# Side-chain changes in a minibinder against a Xanthomonadaceae glyoxalase-domain protein

The target is a glyoxalase/fosfomycin resistance/dioxygenase domain-containing protein from Xanthomonadaceae.

Target sequence: MHITPYLYFEGTCCAAFAHYQRVLGGELMLTTYAQMPPHAGSQVAIDAAAADLVMHVTLAGSDGPRLMGSDMPPGQRLQGAKPVSVGLGFDDTLEAERAYAALAEGGQVQMPFGETFWAEGFGMCTDRFGIQWLVNGRDRSL

Starting binder sequence: MTEEERDEALKLRMFEVFHERYGKAAKEGDPDAIERLMGEVAMFFRSLVRRILRRRRREARRQ

Predicted structure:
């Protein structure tokens, strides 16, 4: 079981993570919205190019991912005061499902725990104390 | 297909998912769908980064 905080930004993610790398050490592994190839029905990559908006960044150490972040997509703002979520990764999908169910009890479900193409299970919930959790089971082998 | 090509293919698949779901959510004005999509993207990239780091460790031990 691994814990990786996820931080939300509105255009400052790249600057923030550069600073965190200087303070904490580690390697930045970063993908921008502008790196997405053009596809029908979306202007996200074009709008993001002028602002260096971050789709995903991980600050990684020798032990794996330590901290994650992203900018909101162009034109989107944070809702309420949820600038942080807690990512959980399990090697055992049954253990992940049990932890998800316990965290979701008395709270709110954004996504029920279920299969994805990257993980045997994934769910999103806000616990009864107001903390959002992002839970992965075992990574799929593709 | 090399492992690097597989990692790129997974990333491209997430880009396609993002385009589809973001386009629908933006058209419908659905901020909850944006929240869910961002969580999916975060944990997908976490998994992708883990794949890359595990590969680098294997390659480092061979040298």
């Amino acid at each position: 079981m691994h814990i990786t905080p996820y931080l939300y930004f509105e255009g400052t993610c790249c600057a923030a993570f550069a600073h965190y790398q200087r303070v904490l050490g580690g390697e930045l592994m970063l993908t921008t919205y502008a790196q997405m190839p053009p596809h029908a029905g979306s202007q996200v990559a074009i709008d993001a190019a002028a602002a260096d908006l971050v789709m995903h960044v991980t600050l990684a150490g020798s032990d794996g991912p330590r901290l994650m972040g992203s900018d909101m997509p162009p034109g989107q703002r944070l809702q309420g005061a949820k600038p942080v979520s807690v990512g959980l990764g399990f090697d055992d999908t049954l253990e992940a499902e049990r932890a998800y169910a316990a965290l979701a009890e008395g709270g709110q479900v954004q996504m029920p725990f279920g299969e994805t193409f990257w993980a045997e299970g994934f769910g999103m919930c806000t616990d009864r104390f107001g903390i959002q959790w992002l839970v992965n089971g075992r990574d799929r082998s593709l | 297909m090399t492992e690097e090509e597989r990692d790129e293919a997974l990333k491209l698949r997430m880009f396609e998912v993002f385009h589809e779901r973001y386009g629908k959510a933006a058209k419908e004005g659905d901020p909850d769908a944006i929240e869910r999509l961002m969580g999916e993207v975060a944990m997908f990239f976490r998994s992708l980064v883990r794949r890359i780091l595990r590969r680098r460790r294997r390659e480092a031990r061979r040298q």

All structures and effects on binding described here are computed predictions, not measurements.

## Design 1: E40→L and R46→N

With E40→L and R46→N, both in helix 2, the binder scores above the starting sequence and becomes the current lead. L40 meets the same target residues as the glutamate (M111, W118 and F122), and an uncharged side chain plausibly suits this nonpolar patch better. N46 stays against target M68 but here lacks arginine's hydrogen bond to T4. Neither change is tested alone.

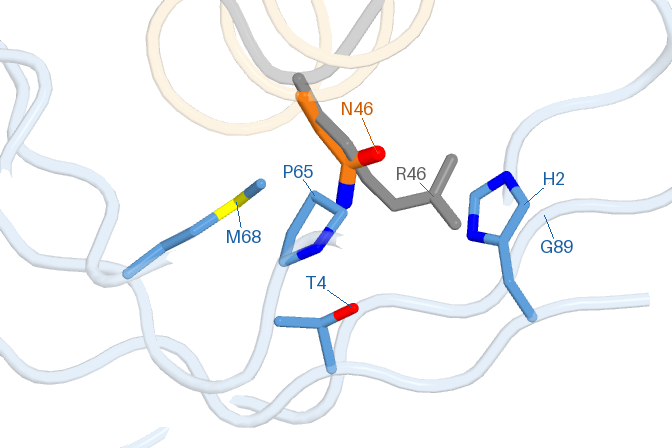
R46→N near target T4 and M68, with the old side chain gray, the new one orange and target residues blue. Here and below, any dashes link polar atoms that lie close in one sampled model; the text goes by what most predictions agree on, which may be fewer bonds.

## Design 2: F18→M and F45→Y

Combining F18→M with F45→Y scores far below the current lead. In helix 1, M18 keeps target Y33, M36 and M55 but loses V44 and P73. In helix 2, Y45 keeps target T31 and H56 but loses M55. Reduced hydrophobic contact at either position could be responsible.

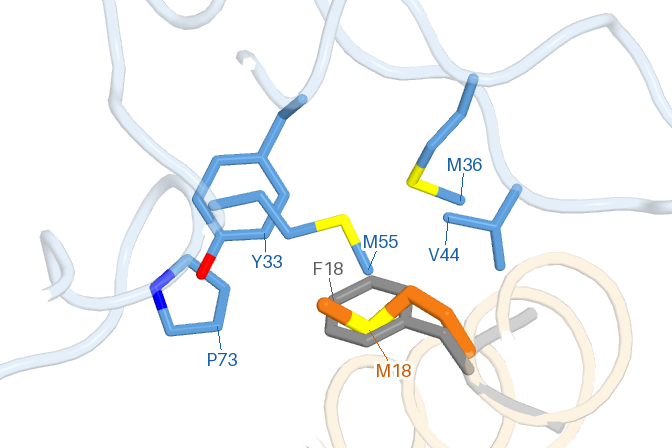
F18→M among target Y33, M36, V44, M55 and P73.

## Design 3: K11→Y and M38→L

The design carrying K11→Y and M38→L scores below the current lead. Binder position 11 only grazes target T31 with either side chain, while L38 retains target M72 and P73 and adds Y8. These contacts do not explain the decline.

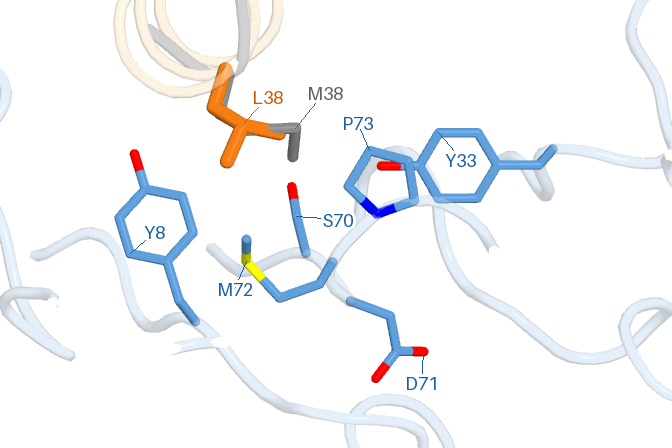
M38→L beside target Y8, M72 and P73.

## Design 4: P31→Q and E35→L

Together, P31→Q and E35→L score above the current lead, and both are carried forward. Early in helix 2, Q31 replaces proline's contact with target Q79 by a hydrogen bond to Q76. L35 gives up target M124 and a hydrogen bond to Q132, settling against M72. The gain may reflect an amide suiting the polar loop, a leucine suiting the methionine, or both.

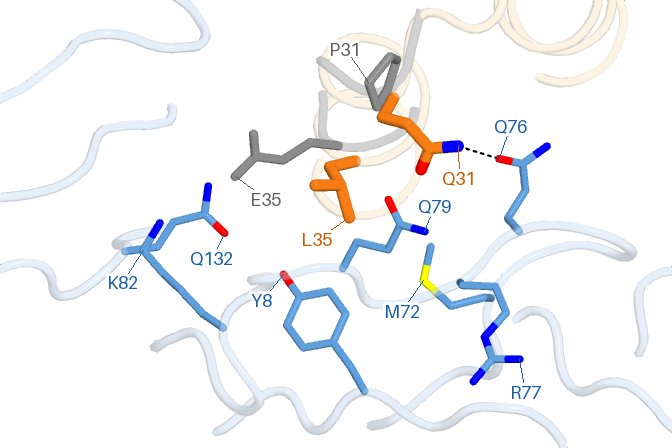
P31→Q and E35→L near target M72, Q76, Q79 and Q132.

## Design 5: R36→Q and R56→K

The pair R36→Q and R56→K scores about level with the current lead and is not retained. Q36 keeps target Q110 and M124 but loses M111. K56 preserves the salt bridge to target E27, suggesting that either positive side chain can serve there.

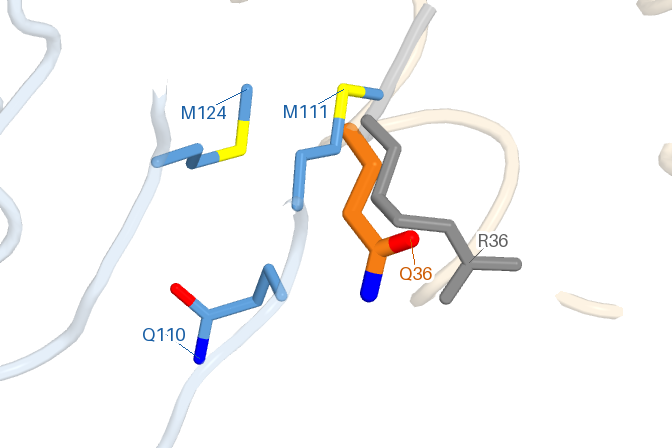
R36→Q beside target Q110, M111 and M124.

## Design 6: F15→W and H19→Q

After F15→W and H19→Q in helix 1, the design scores above the current lead and replaces it. W15 keeps target M36, P37 and M55, trades T31 for Y33 and V44, and hydrogen-bonds to the P37 backbone. Q19 loses histidine's bond to that backbone and its contact with target M36, but stays beside H39 and bonds with S42.

Tryptophan offers both a broad ring and a hydrogen-bond donor, which may suit this largely nonpolar site, although the changes are not separated. Meanwhile, binder F18 loses target Y33, M36 and M55.

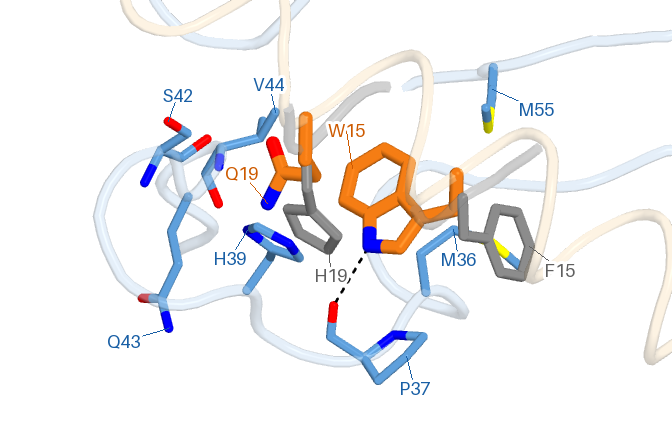
F15→W and H19→Q near target M36, P37, H39, S42 and V44.

## Design 7: F45→L and R57→Q

Introducing F45→L and R57→Q gives a score below the current lead. L45 retains target H56 but not T31 or M55, and binder W15 loses its bond to target P37. Q57 hydrogen-bonds to the backbone of target S62, which arginine only brushes, but this apparently does not compensate.

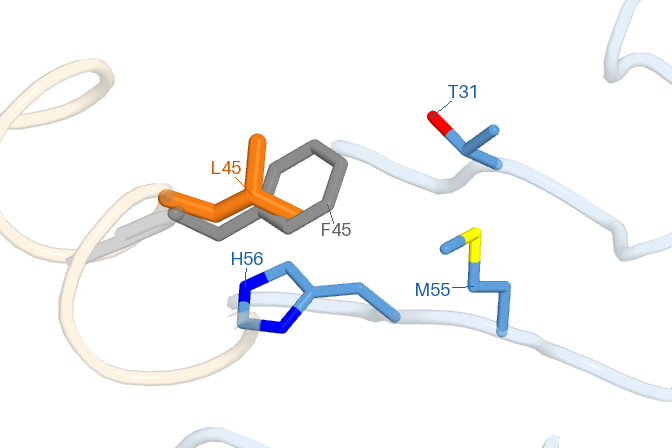
F45→L beside target T31, M55 and H56.

## Design 8: F45→W and L53→F

A binder with F45→W and L53→F scores below the current lead. F53 adds target M29 and A60 to the existing G64 contact. W45, however, loses target M55, as tyrosine and leucine do, hinting that phenylalanine's shape matters more than bulk. Binder W15 again loses its backbone bond to target P37.

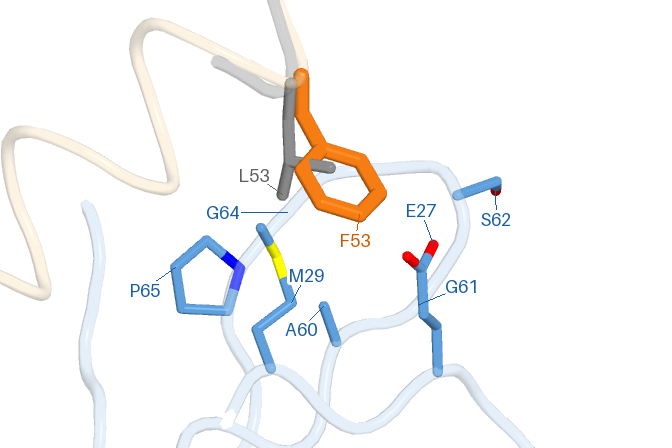
L53→F near target M29, A60 and G64.

## Design 9: Y22→F and L53→A

Y22→F paired with L53→A scores below the current lead. F22 still rests against target V44, P73 and Q76, but without the hydroxyl it cannot hydrogen-bond to Q76. The short A53 only skims target S62 and G64, where leucine lies against G64. Either loss could matter.

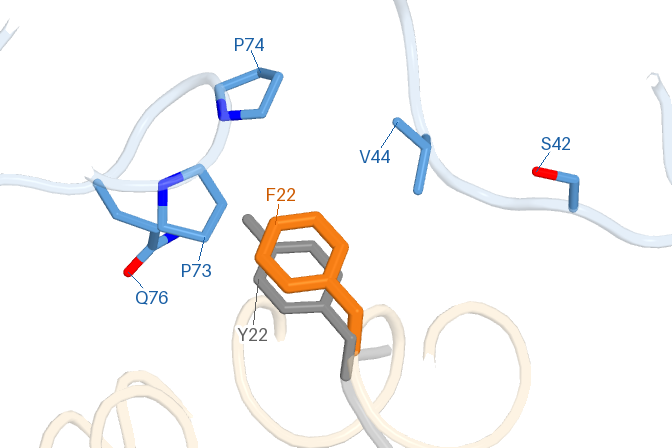
Y22→F beside target V44, P73 and Q76.

## Design 10: I34→M and R56→K

With I34→M and R56→K, the score falls below the current lead. M34 keeps target P73 and Q76, and K56 still pairs with target E27. The cost may be indirect, since binder Y22 loses its hydrogen bond to target Q76 and binder R50 its salt bridge to target D139.

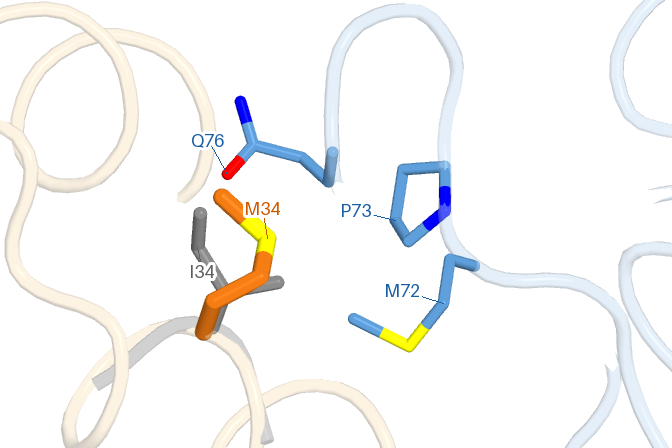
I34→M near target M72, P73 and Q76.

## Design 11: Y22→G and L53→N

The combination of Y22→G and L53→N scores far below the current lead. G22 forfeits tyrosine's contacts with target V44, P73 and Q76, and glycine may also destabilize the helix. N53 makes only glancing contacts around target G64. The steeper drop than in design 9 suggests that the ring matters, though position 53 also differs.

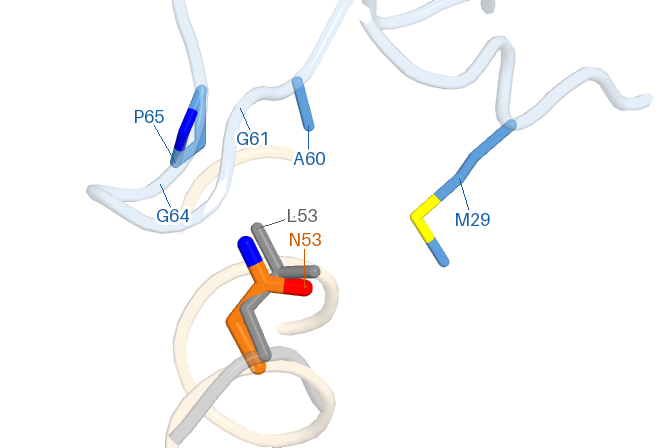
L53→N near target M29, A60, G64 and P65.

## Design 12: I34→H and R36→T

This design, with I34→H and R36→T, scores below the current lead. H34 gains a hydrogen bond to target Q76 but leaves P73, and the shorter T36 no longer reaches target Q110. Binder Y22 also stops resting against target Q76. The new bond seems insufficient to offset these losses.

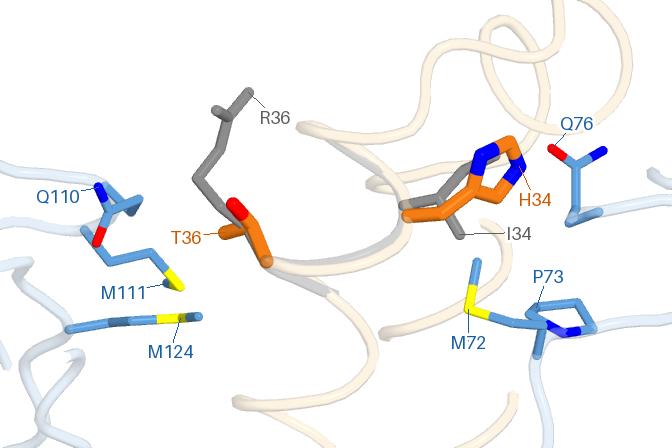
I34→H and R36→T with target P73, Q76, Q110, M111 and M124.

## Design 13: F44→Y and R56→Q

F44→Y and R56→Q jointly score below the current lead. Y44 retains target F117 and W118, but brings a hydroxyl to this aromatic patch without gaining a hydrogen bond to the target. Neutral Q56 loses the salt bridge to target E27, a plausible source of the decline.

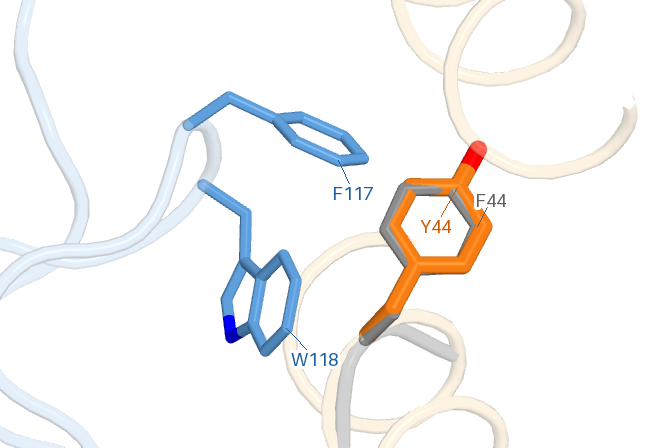
F44→Y beside target F117 and W118.

## Design 14: I34→F and R56→K

When I34→F accompanies R56→K, the design scores far below the current lead. F34 touches target Q76 but not P73, and neighboring binder L35 loses target M72. Binder K56 and R50 lose their salt bridges to target E27 and D139. Because lysine is tolerated in design 5, the bulky ring is the likelier cause, perhaps by displacing helix 2.

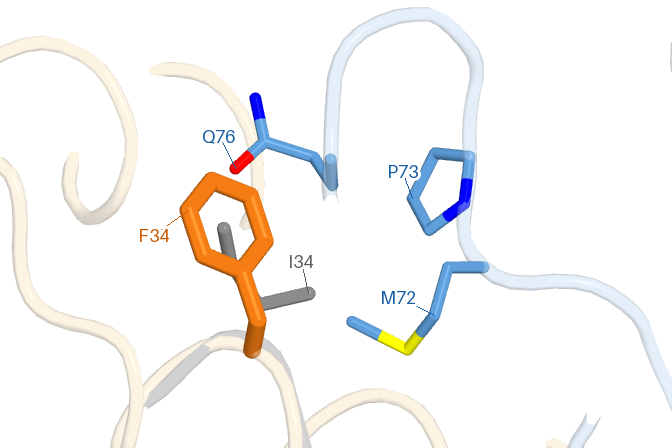
I34→F near target M72, P73 and Q76.

## Design 15: F18→V and R50→E

The changes F18→V and R50→E put the score below the current lead. The smaller V18 loses target P73. E50 barely reaches target H2 and P65 and loses the salt bridge to D139, whose negative charge would be expected to repel it.

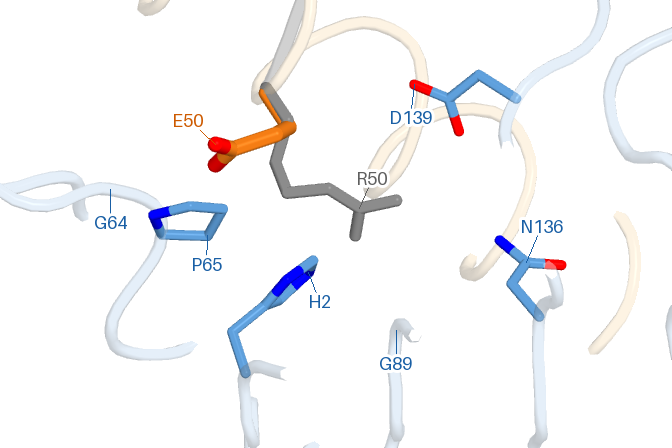
R50→E near target H2, P65 and D139.

## Design 16: W15→L and I34→Y

Bearing W15→L and I34→Y, the binder scores far below the current lead. L15 keeps target M36, P37 and M55 but loses Y33, V44 and the backbone hydrogen bond. Y34 bonds to target Q76 while losing P73. Too little bulk at binder position 15 and too much at 34 may both contribute.

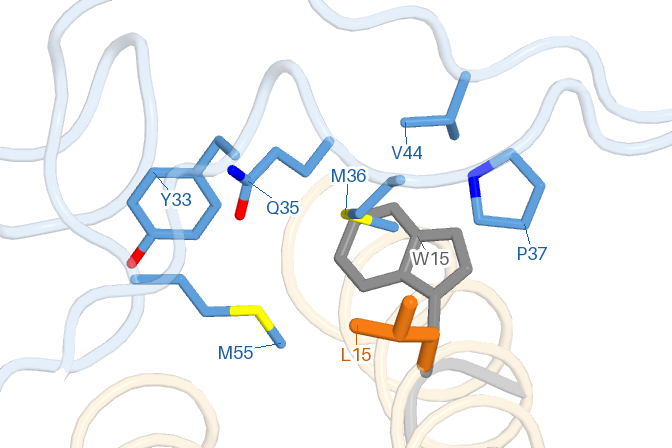
W15→L among target Y33, M36, P37, V44 and M55.

## Design 17: F18→H and R56→P

Pairing F18→H with R56→P scores below the current lead. H18 contacts target M55 instead of P73. P56 removes the salt bridge to target E27 and, lacking a backbone NH, may also distort helix 2.

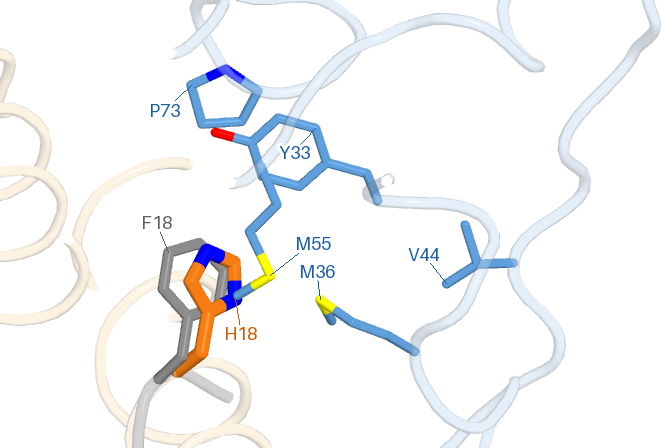
F18→H near target Y33, M55 and P73.

## Design 18: R13→E and M43→F

The design with R13→E and M43→F scores below the current lead. E13 still touches target F117 despite the reversed charge. F43 keeps methionine's neighbors and adds target L88 and G89, but its backbone no longer bonds to target N136. Binder R54 also loses its salt bridge to target D139, so the extra bulk may come at the expense of polar contacts.

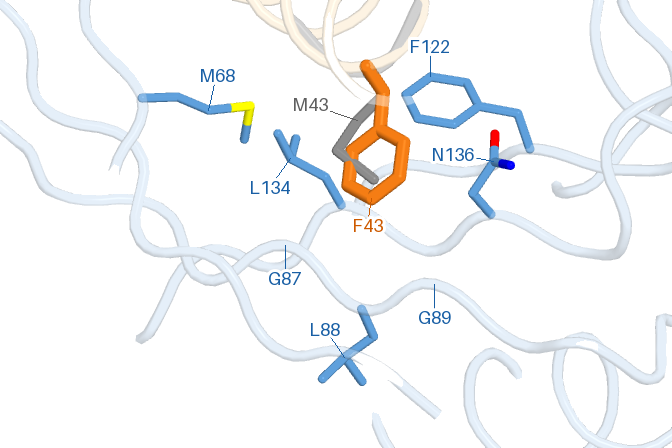
M43→F among target G87, L88, G89, F122, L134 and N136.

## Design 19: F18→Y and I34→T

F18→Y together with I34→T scores below the current lead. Y18 contacts target W118 instead of P73, and binder W15 loses target P37, suggesting that helix 1 shifts. T34 exchanges isoleucine's close fit against target P73 and Q76 for a hydrogen bond to Q76.

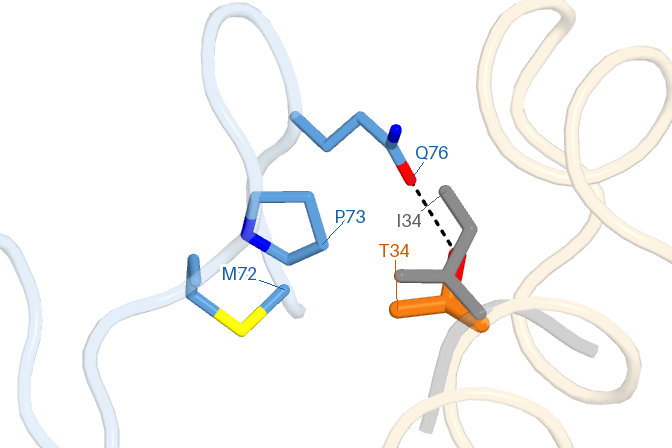
I34→T near target M72, P73 and Q76.

## The final design and what the predictions favor

Design 6 is the best overall. It carries F15→W, H19→Q, P31→Q, E35→L, E40→L and R46→N, scores far above the starting binder, and has a confidently predicted interface.

Final binder sequence: MTEEERDEALKLRMWEVFQERYGKAAKEGDQDAILRLMGLVAMFFNSLVRRILRRRRREARRQ

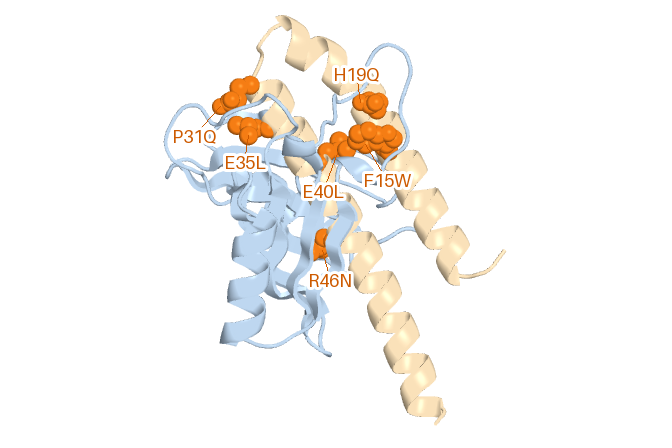
The final complex, with the target pale blue, the binder pale orange and side chains that differ from the start as orange spheres.

Because changes come in pairs, individual preferences remain inferences. The predictions favor a hydrophobic center on helix 2: leucine at 35 against target Y8 and M72, leucine at 40 against target M111, W118 and F122, methionine at 43 beside target L134, and phenylalanines at 44 and 45 against target F117 and M55, respectively. On helix 1 they favor tryptophan at 15 beside target P37, with phenylalanine at 18 and tyrosine at 22 against target P73.

Around this center, the favored binder has amides at 19, 31 and 46, bonding to target S42, the R77 and Q79 backbone, and T4, respectively. Positive side chains at 50 and 54 face target D139, and another at 56 faces target E27.

The predictions argue against removing those charges or shrinking the helix 1 aromatics. They also favor keeping binder I34 and F45: every design replacing either scores lower, and by a large margin with phenylalanine or tyrosine at 34, or tyrosine at 45.